Interviewer: What surface does this minibinder cover on GrpE, the bacterial nucleotide exchange factor for DnaK?

Designer: Its two helices lie across a mostly helical, leucine-rich face with charged edges, and reach some neighbouring strands. All the structures and binding effects we discuss are computed predictions, not measurements.

Interviewer: The target sequence is: MQNNEPQSPGAAAQGQPEQQPDGSGELERLKARVAELEASNAELRETVLREKAELENQRRRLHRDLEQARRFANEKLLNDLLPVYDGLEMGLQSEGGDAAAVREGLALTLKSLLKVGESNGLVQIDPLGQPLDPERHHAVSMVEAPGQAPGTVVSVLQKGYVLNERLLRPALVAVAKD

The starting binder is: PSLDELAERLRFFLIVFWSFLEDLYRAVDGNDGNGRDYRREYRRAVRAFRRFLRDFLRDFRRELRREAA

Here is the predicted structure of the unmutated complex.
């Protein structure tokens, strides 16, 4: 193993070289290191503060964008409902009409509501003739239904609704017994 | 009420109202003239919808003003 020791004092033959363990040099190095660490710490603190401020600004902007989206969605739905309301008002003004006129007005209103639903992500569940889906249907009775597979929906007592993939209300159904 | 609460109120009202109108349509078309006054129920439906829209618009405008301040 080779030694990386400095030049031997015996090679100097001059007695005591000016080679000295510099206690004041060691103190100055430590002071410089402390100053460097303090400066680095201050830079990191400033960076953290800057990044925190930027994050807060992004959070505020996202909050505003979300509130604007909510506002727009509510306004759109209300505007889409205005023709439905107008149709109902027209039907009310024609109160003296016969049952056929009232039924026709209701049919137009229901058609408008279906269109409003489709435009706003509201989907009606009307599962007549389909197999029972426990996640979207609620079977309230079982009935004899010759020719139907067991568990097939044979009547829909109340329709269900889904909004943007979220179940709002299950369909209430009667299913085939065997 | 928040905008999210208002949106939930609107959606649930529409579902109930839609279902009511479907029931009323079947009643007008069906053979159940004894004991059911579909014209009275029609008027009741229109008044309920109008009242809901008025109250919703009032609360929605109030919430918009509160958020703008």
């Amino acid at each position: 193993m080779q030694n990386n020791e400095p030049q031997s004092p015996g090679a100097a033959a001059q007695g005591q070289p000016e080679q000295q363990p510099d206690g004041s040099g060691e103190l100055e190095r430590l002071k410089a290191r402390v100053a460097e660490l303090e400066a680095s710490n201050a830079e990191l603190r400033e960076t953290v503060l800057r990044e925190k401020a930027e994050l807060e600004n992004q959070r505020r902007r996202l909050h505003r964008d979300l509130e604007q989206a909510r506002r727009f969605a509510n306004e759109k739905l209300l505007n889409d409902l205005l023709p439905v309301y107008d149709g109902l008002e027209m039907g009310l003004q024609s109160e003296g009409g016969d049952a056929a006129a009232v039924r026709e007005g209701l049919a137009l209103t229901l058609k408008s509501l279906l269109k409003v639903g489709e435009s706003n992500g509201l989907v009606q569940i009307d599962p007549l003739g389909q197999p029972l889906d426990p996640e979207r249907h609620h079977a309230v009775s079982m009935v004899e239904a010759p020719g139907q597979a067991p568990g097939t929906v044979v009547s829909v007592l109340q329709k269900g609704y889904v909004l943007n993939e979220r179940l709002l209300r299950p369909a209430l159904v009667a299913v085939a017994k065997d | 009420p928040s905008l999210d609460e208002l949106a939930e109120r609107l959606r649930f009202f529409l579902i109930v109202f839609w279902s009511f109108l479907e029931d009323l349509y079947r009643a007008v078309d069906g053979n159940d003239g004894n004991g059911r006054d579909y014209r009275r129920e029609y008027r009741r439906a229109v008044r309920a919808f109008r009242r809901f829209l008025r109250d919703f618009l009032r609360d929605f405008r109030r919430e918009l003003r509160r958020e703008a301040a």

What does Y42→T do in the binder's second helix?

Designer: It is predicted to weaken binding. The tyrosine rests against target L88, G91, L92 and L106. Threonine is probably too short to span them, though this mutant cannot be placed reliably.

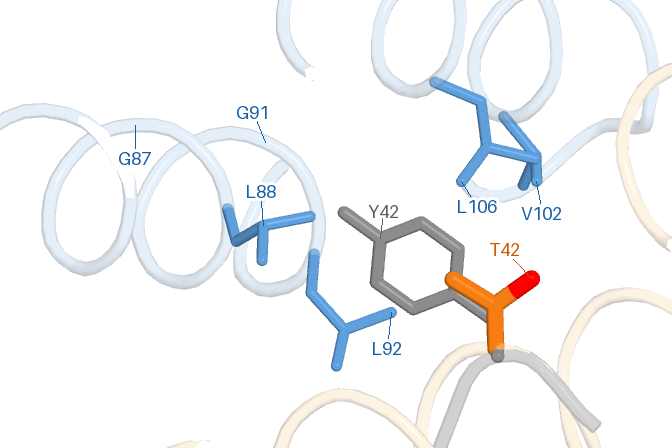
Y42→T near target L88, G91, L92 and L106, with the old side chain gray, the new one orange and target residues blue. Only one of the repeated predictions is pictured each time, with dashes for its possible hydrogen bonds; some don't hold up in repeat predictions, and the text doesn't count them.

Interviewer: And L14→S, in the first helix?

Designer: Predicted binding weakens sharply. The leucine touches target L77 and L81, whereas the mutant's position is uncertain. A small polar serine likely leaves that greasy patch poorly covered.

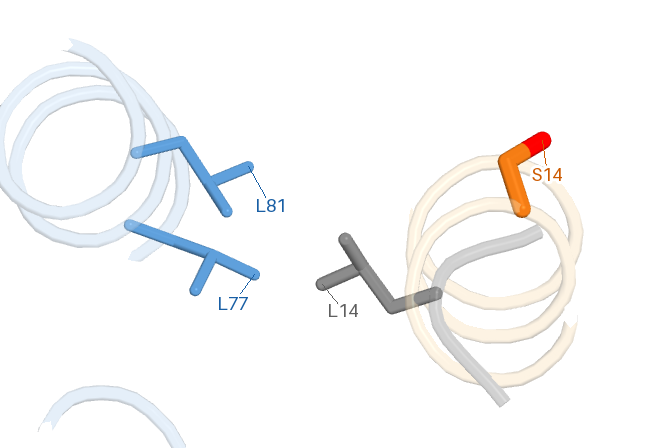
L14→S, overlaid on the earlier design's pose, beside target L77 and L81.

Interviewer: What about Y38→V in the second helix?

Designer: Expected binding is essentially unchanged. Valine trades contact with target A99 for V102, suggesting the ring is dispensable. The starting design remains the current lead.

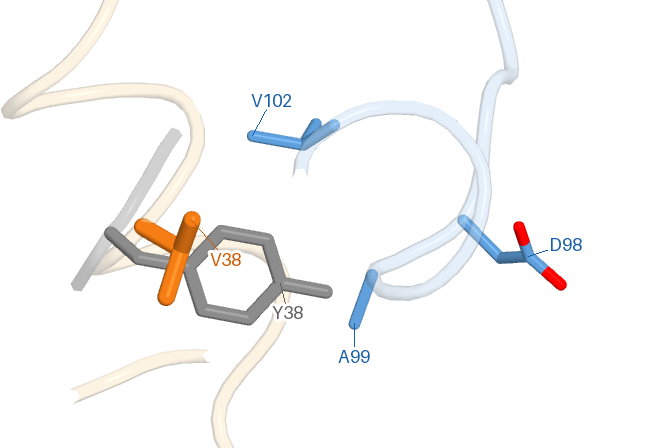
Y38→V beside target D98, A99 and V102.

Interviewer: How does A7→H fare in the first helix?

Designer: It is predicted to strengthen binding and becomes the current lead. Alanine only grazes target N74. Histidine reaches target A73, N74 and L77, with side-chain and backbone hydrogen bonds to N74. A polar ring seems to suit this partly polar space.

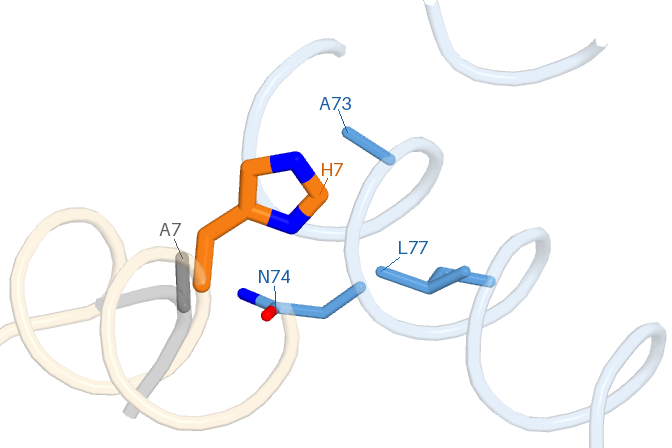
A7→H with target A73, N74 and L77.

Interviewer: On that helix, what comes of I15→E/Y25→L?

Designer: The pair is predicted to weaken binding greatly. Binder position 15 keeps target Y161 but loses L122, while position 25 keeps target R103 but loses L106, A107 and L110. A charge on a nonpolar patch and the missing ring could both contribute.

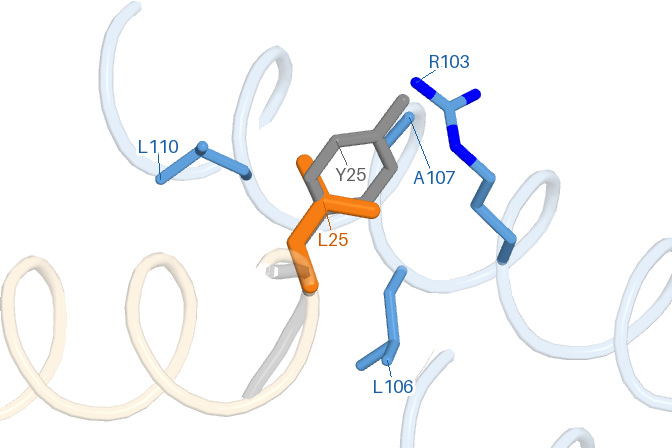
Y25→L near target R103, L106, A107 and L110.

Interviewer: And L6→Y/R50→H, one swap in each helix?

Designer: Modelled binding becomes much weaker. In the current lead, L6 skims target N74 and R50 lies against target Y85. The mutant has no dependable placement, so contacts cannot tell us which swap matters.

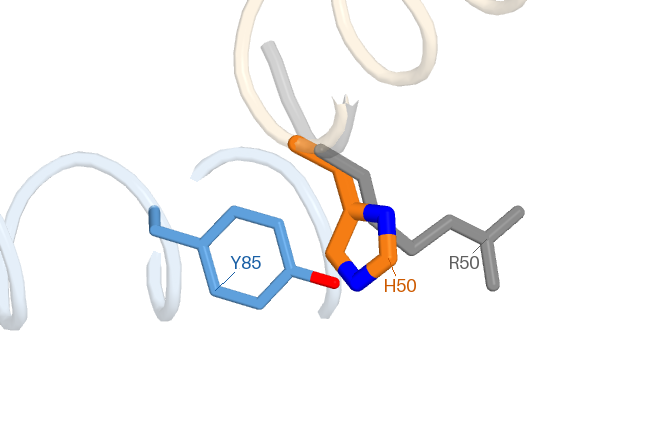
R50→H beside target Y85.

Interviewer: What happens with L3→F/W18→I in the first helix?

Designer: Together they are predicted to strengthen binding, and both join H7 in the current lead. Phenylalanine preserves the contacts with target R70, R71 and N74. Isoleucine retains target L113 and L114 but gives up Q124 and Y161. It may fit the leucines more comfortably, but the contacts don't clearly explain the gain or single out either swap.

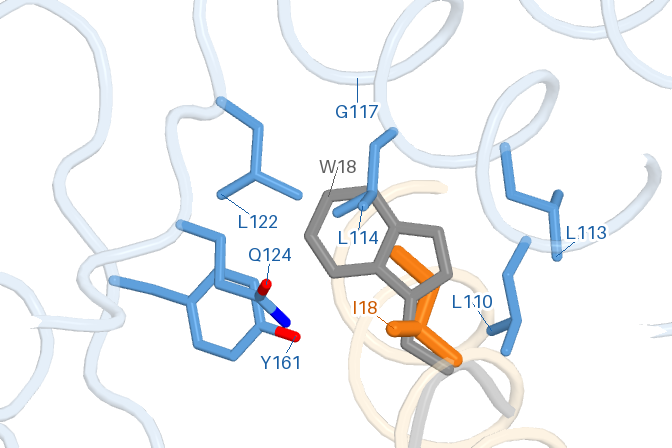
W18→I among target L113, L114, Q124 and Y161.

Interviewer: How about L53→R in the second helix?

Designer: That swap is expected to weaken binding. Leucine sits against target Y85, while arginine shifts to target L82. Losing a nonpolar partner for the tyrosine ring may be the cost.

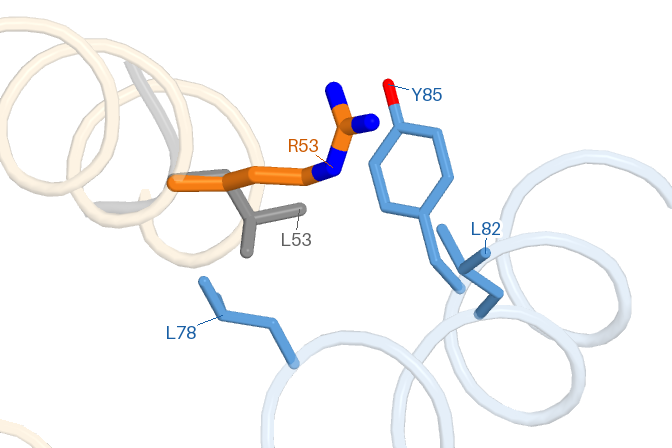
L53→R with target L78, L82 and Y85.

Interviewer: What does the binder mutant L21→Y/E67→Q do?

Designer: Its predicted binding is weaker. In the first helix, L21 touches target L110, and tyrosine adds L88, L106, T109 and L113. However, binder Y25 loses target R103, and binder V28 and Y38 lose target A99, so the ring may displace its neighbours. Near the binder's end, glutamine removes a negative charge close to the target's own E67.

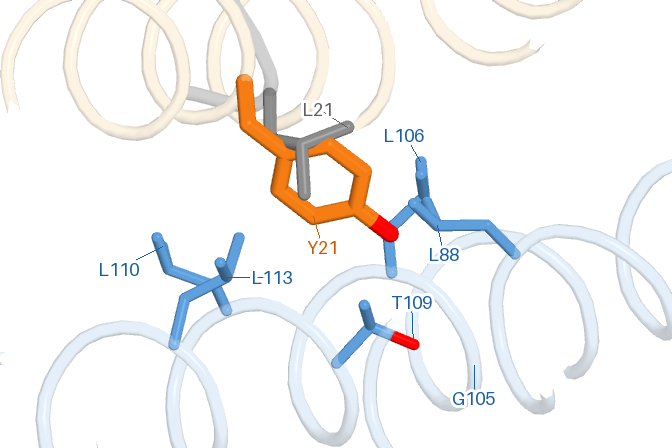
L21→Y among target L88, L106, T109, L110 and L113.

Interviewer: And binder E67→Q alone?

Designer: No real change in binding is predicted, so the current lead stands. Glutamine hardly reaches target E67, and relieving the like-charge pairing brings no evident benefit. That points to L21→Y as the likely liability in the previous mutant.

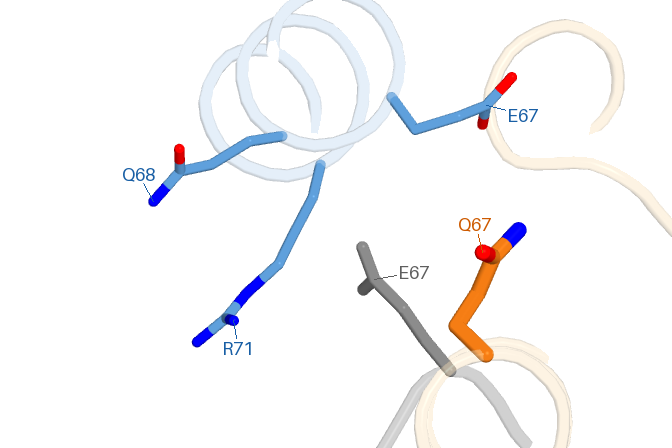
Binder E67→Q near target E67, Q68 and R71.

Interviewer: What is the effect of F3→Y/R50→K?

Designer: Computed binding stays about level, and neither swap is kept. Tyrosine makes the same contacts as phenylalanine. Lysine still touches target Y85 but loses the hydrogen bond to it and the salt bridge to target E89. A new bridge between binder E67 and target R71 may compensate.

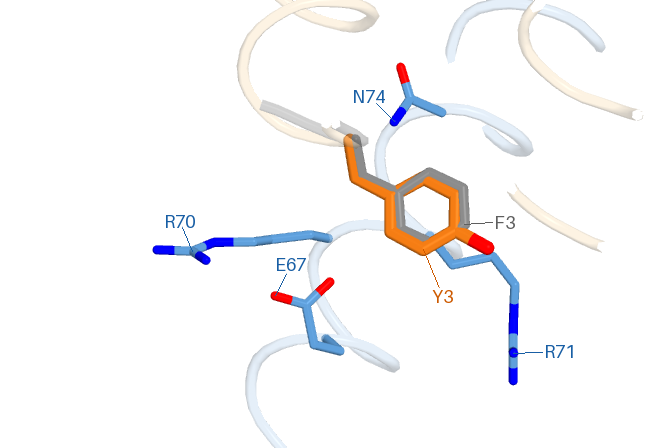
F3→Y beside target R70, R71 and N74.

Interviewer: And R39→L in the second helix?

Designer: It leaves predicted binding much the same and isn't carried forward. Arginine hydrogen-bonds to the backbone of target G97, while leucine finds no lasting partner. That bond to a loop apparently adds little.

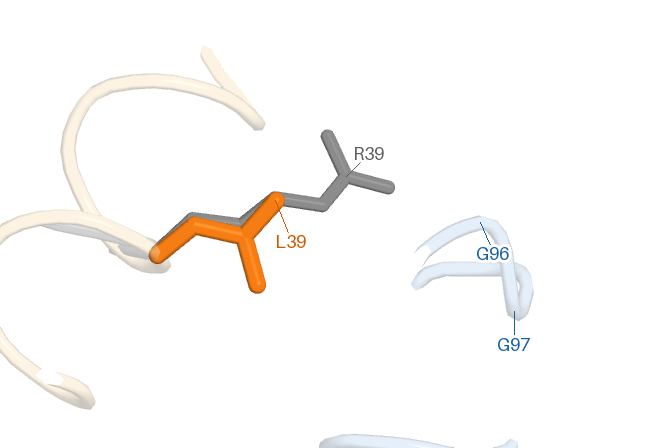
R39→L near target G96 and G97.

Interviewer: Back in the first helix, what about L10→Y/L14→R?

Designer: This is predicted to weaken binding severely, and the mutant's arrangement on the target is unclear. In the current lead, L10 meets target N74 and L77, and L14 meets target L113 and L122. Burying arginine is plausibly costly, echoing the serine result, although the bulkier tyrosine could also interfere.

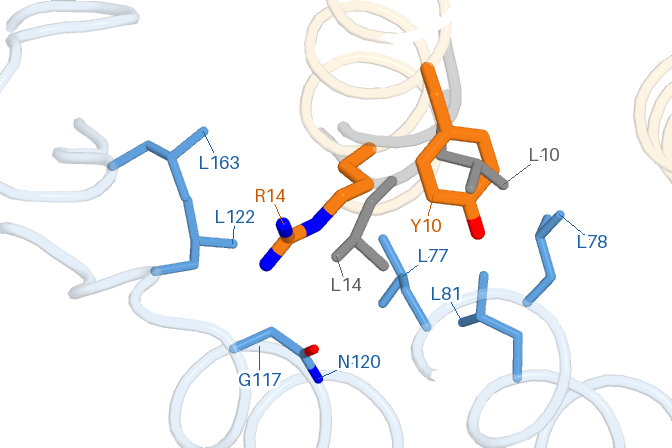
L10→Y/L14→R with target L77, L78, L81, L122 and L163.

Interviewer: How does I15→R/E22→Q compare, further along that helix?

Designer: Binding is predicted to weaken. Arginine keeps target Y161 but exchanges L122 for L168. Glutamine preserves the hydrogen bond to target Q124 but cannot form glutamate's salt bridge with target K159. Either change could be responsible.

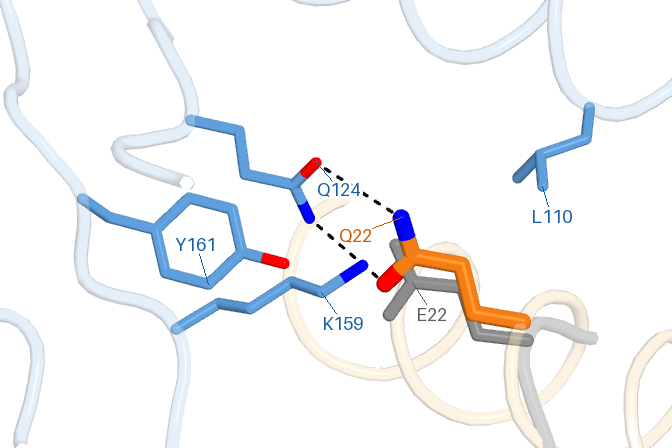
E22→Q beside target L110, Q124, K159 and Y161.

Interviewer: And R11→I, on the same helix?

Designer: Predicted binding strengthens, so I11 enters the current lead. Both side chains touch target L163, and a compact hydrocarbon probably suits that leucine better than a flexible, charged arginine. Elsewhere, binder E67 gains a salt bridge to target R71.

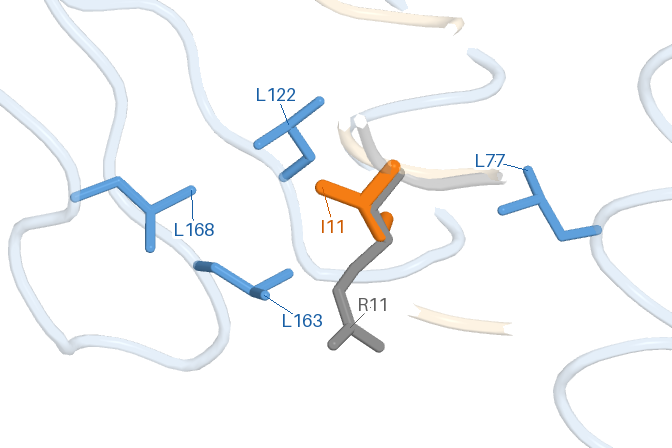
R11→I near target L77, L122, L163 and L168.

Interviewer: What follows from I18→L/L21→Y?

Designer: The combination is expected to weaken binding. Leucine keeps target L113 and L114 and adds Y161. Tyrosine spreads beyond target L110 to L88, L106 and T109, hydrogen-bonding to the threonine, while binder Y38 again loses target A99. Crowding at position 21 would fit both mutants carrying this tyrosine, but I18→L may contribute.

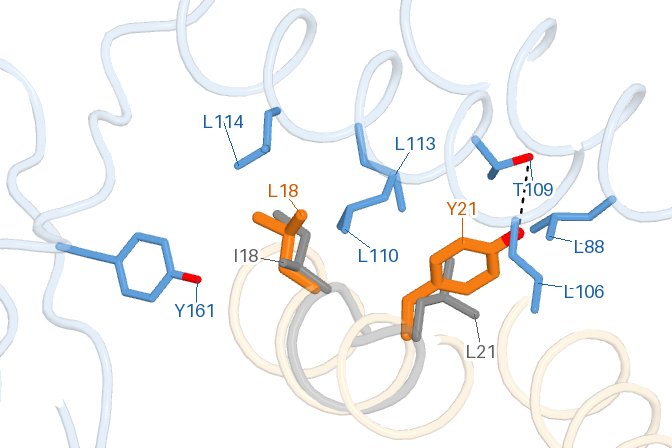
I18→L/L21→Y among target L88, L106, T109, L110, L113, L114 and Y161.

Interviewer: And Y42→T/F60→L in the second helix?

Designer: A large weakening of binding is predicted. Threonine keeps only target L92, losing L88, G91, L106 and a hydrogen bond to the L88 backbone. F60 lies along target R71, N74 and E75, whereas leucine merely brushes target N74 and L78. Both swaps shrink the contact, but their shares are uncertain because the Y42→T single mutant has a different background.

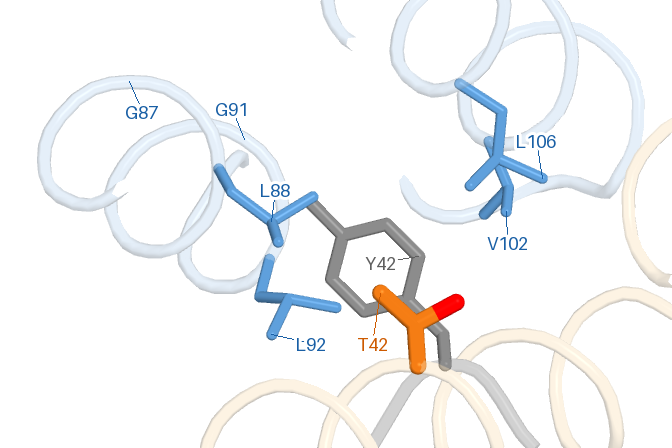
Y42→T beside target L88, G91, L92 and L106.

Interviewer: Which design comes out best overall?

Designer: The one carrying L3→F/A7→H/R11→I/W18→I. It is predicted to bind far more strongly than the starting binder, with a confidently modelled interface.

Its sequence is: PSFDELHERLIFFLIVFISFLEDLYRAVDGNDGNGRDYRREYRRAVRAFRRFLRDFLRDFRRELRREAA

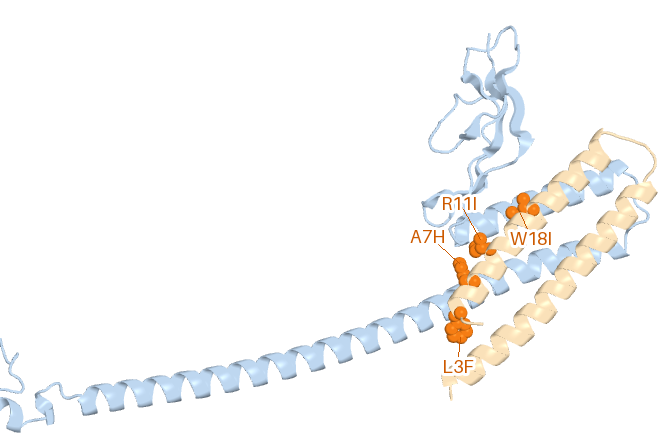
The final complex, with the target pale blue, the binder pale orange and side chains differing from the start as orange spheres.

Interviewer: So what does this target want from a binder?

Designer: The predictions favor medium-sized nonpolar side chains at binder positions 10, 11, 14, 15, 18 and 21, covering target L77, L110, L113, L114, L122, Y161 and L163. Beside that stripe, they favor histidine at binder position 7, near target N74, and accept an aromatic ring at position 3. Binder E22 pairs with target K159 and binder Y25 lies against target R103, though the support for keeping them comes only from paired swaps.

On the binder's second helix, they favor tyrosine at 42 across target L88 and L92, leucine at 53 against target Y85, and possibly phenylalanine at 60. Binder positions 38, 39 and 67 look more forgiving.

They argue against shrinking binder Y42, putting serine at 14 or arginine at 53, and probably against charges at 14 or 15. Tyrosine at 21 also looks best avoided: it touches more of the target, yet both mutants carrying it are predicted to bind more weakly.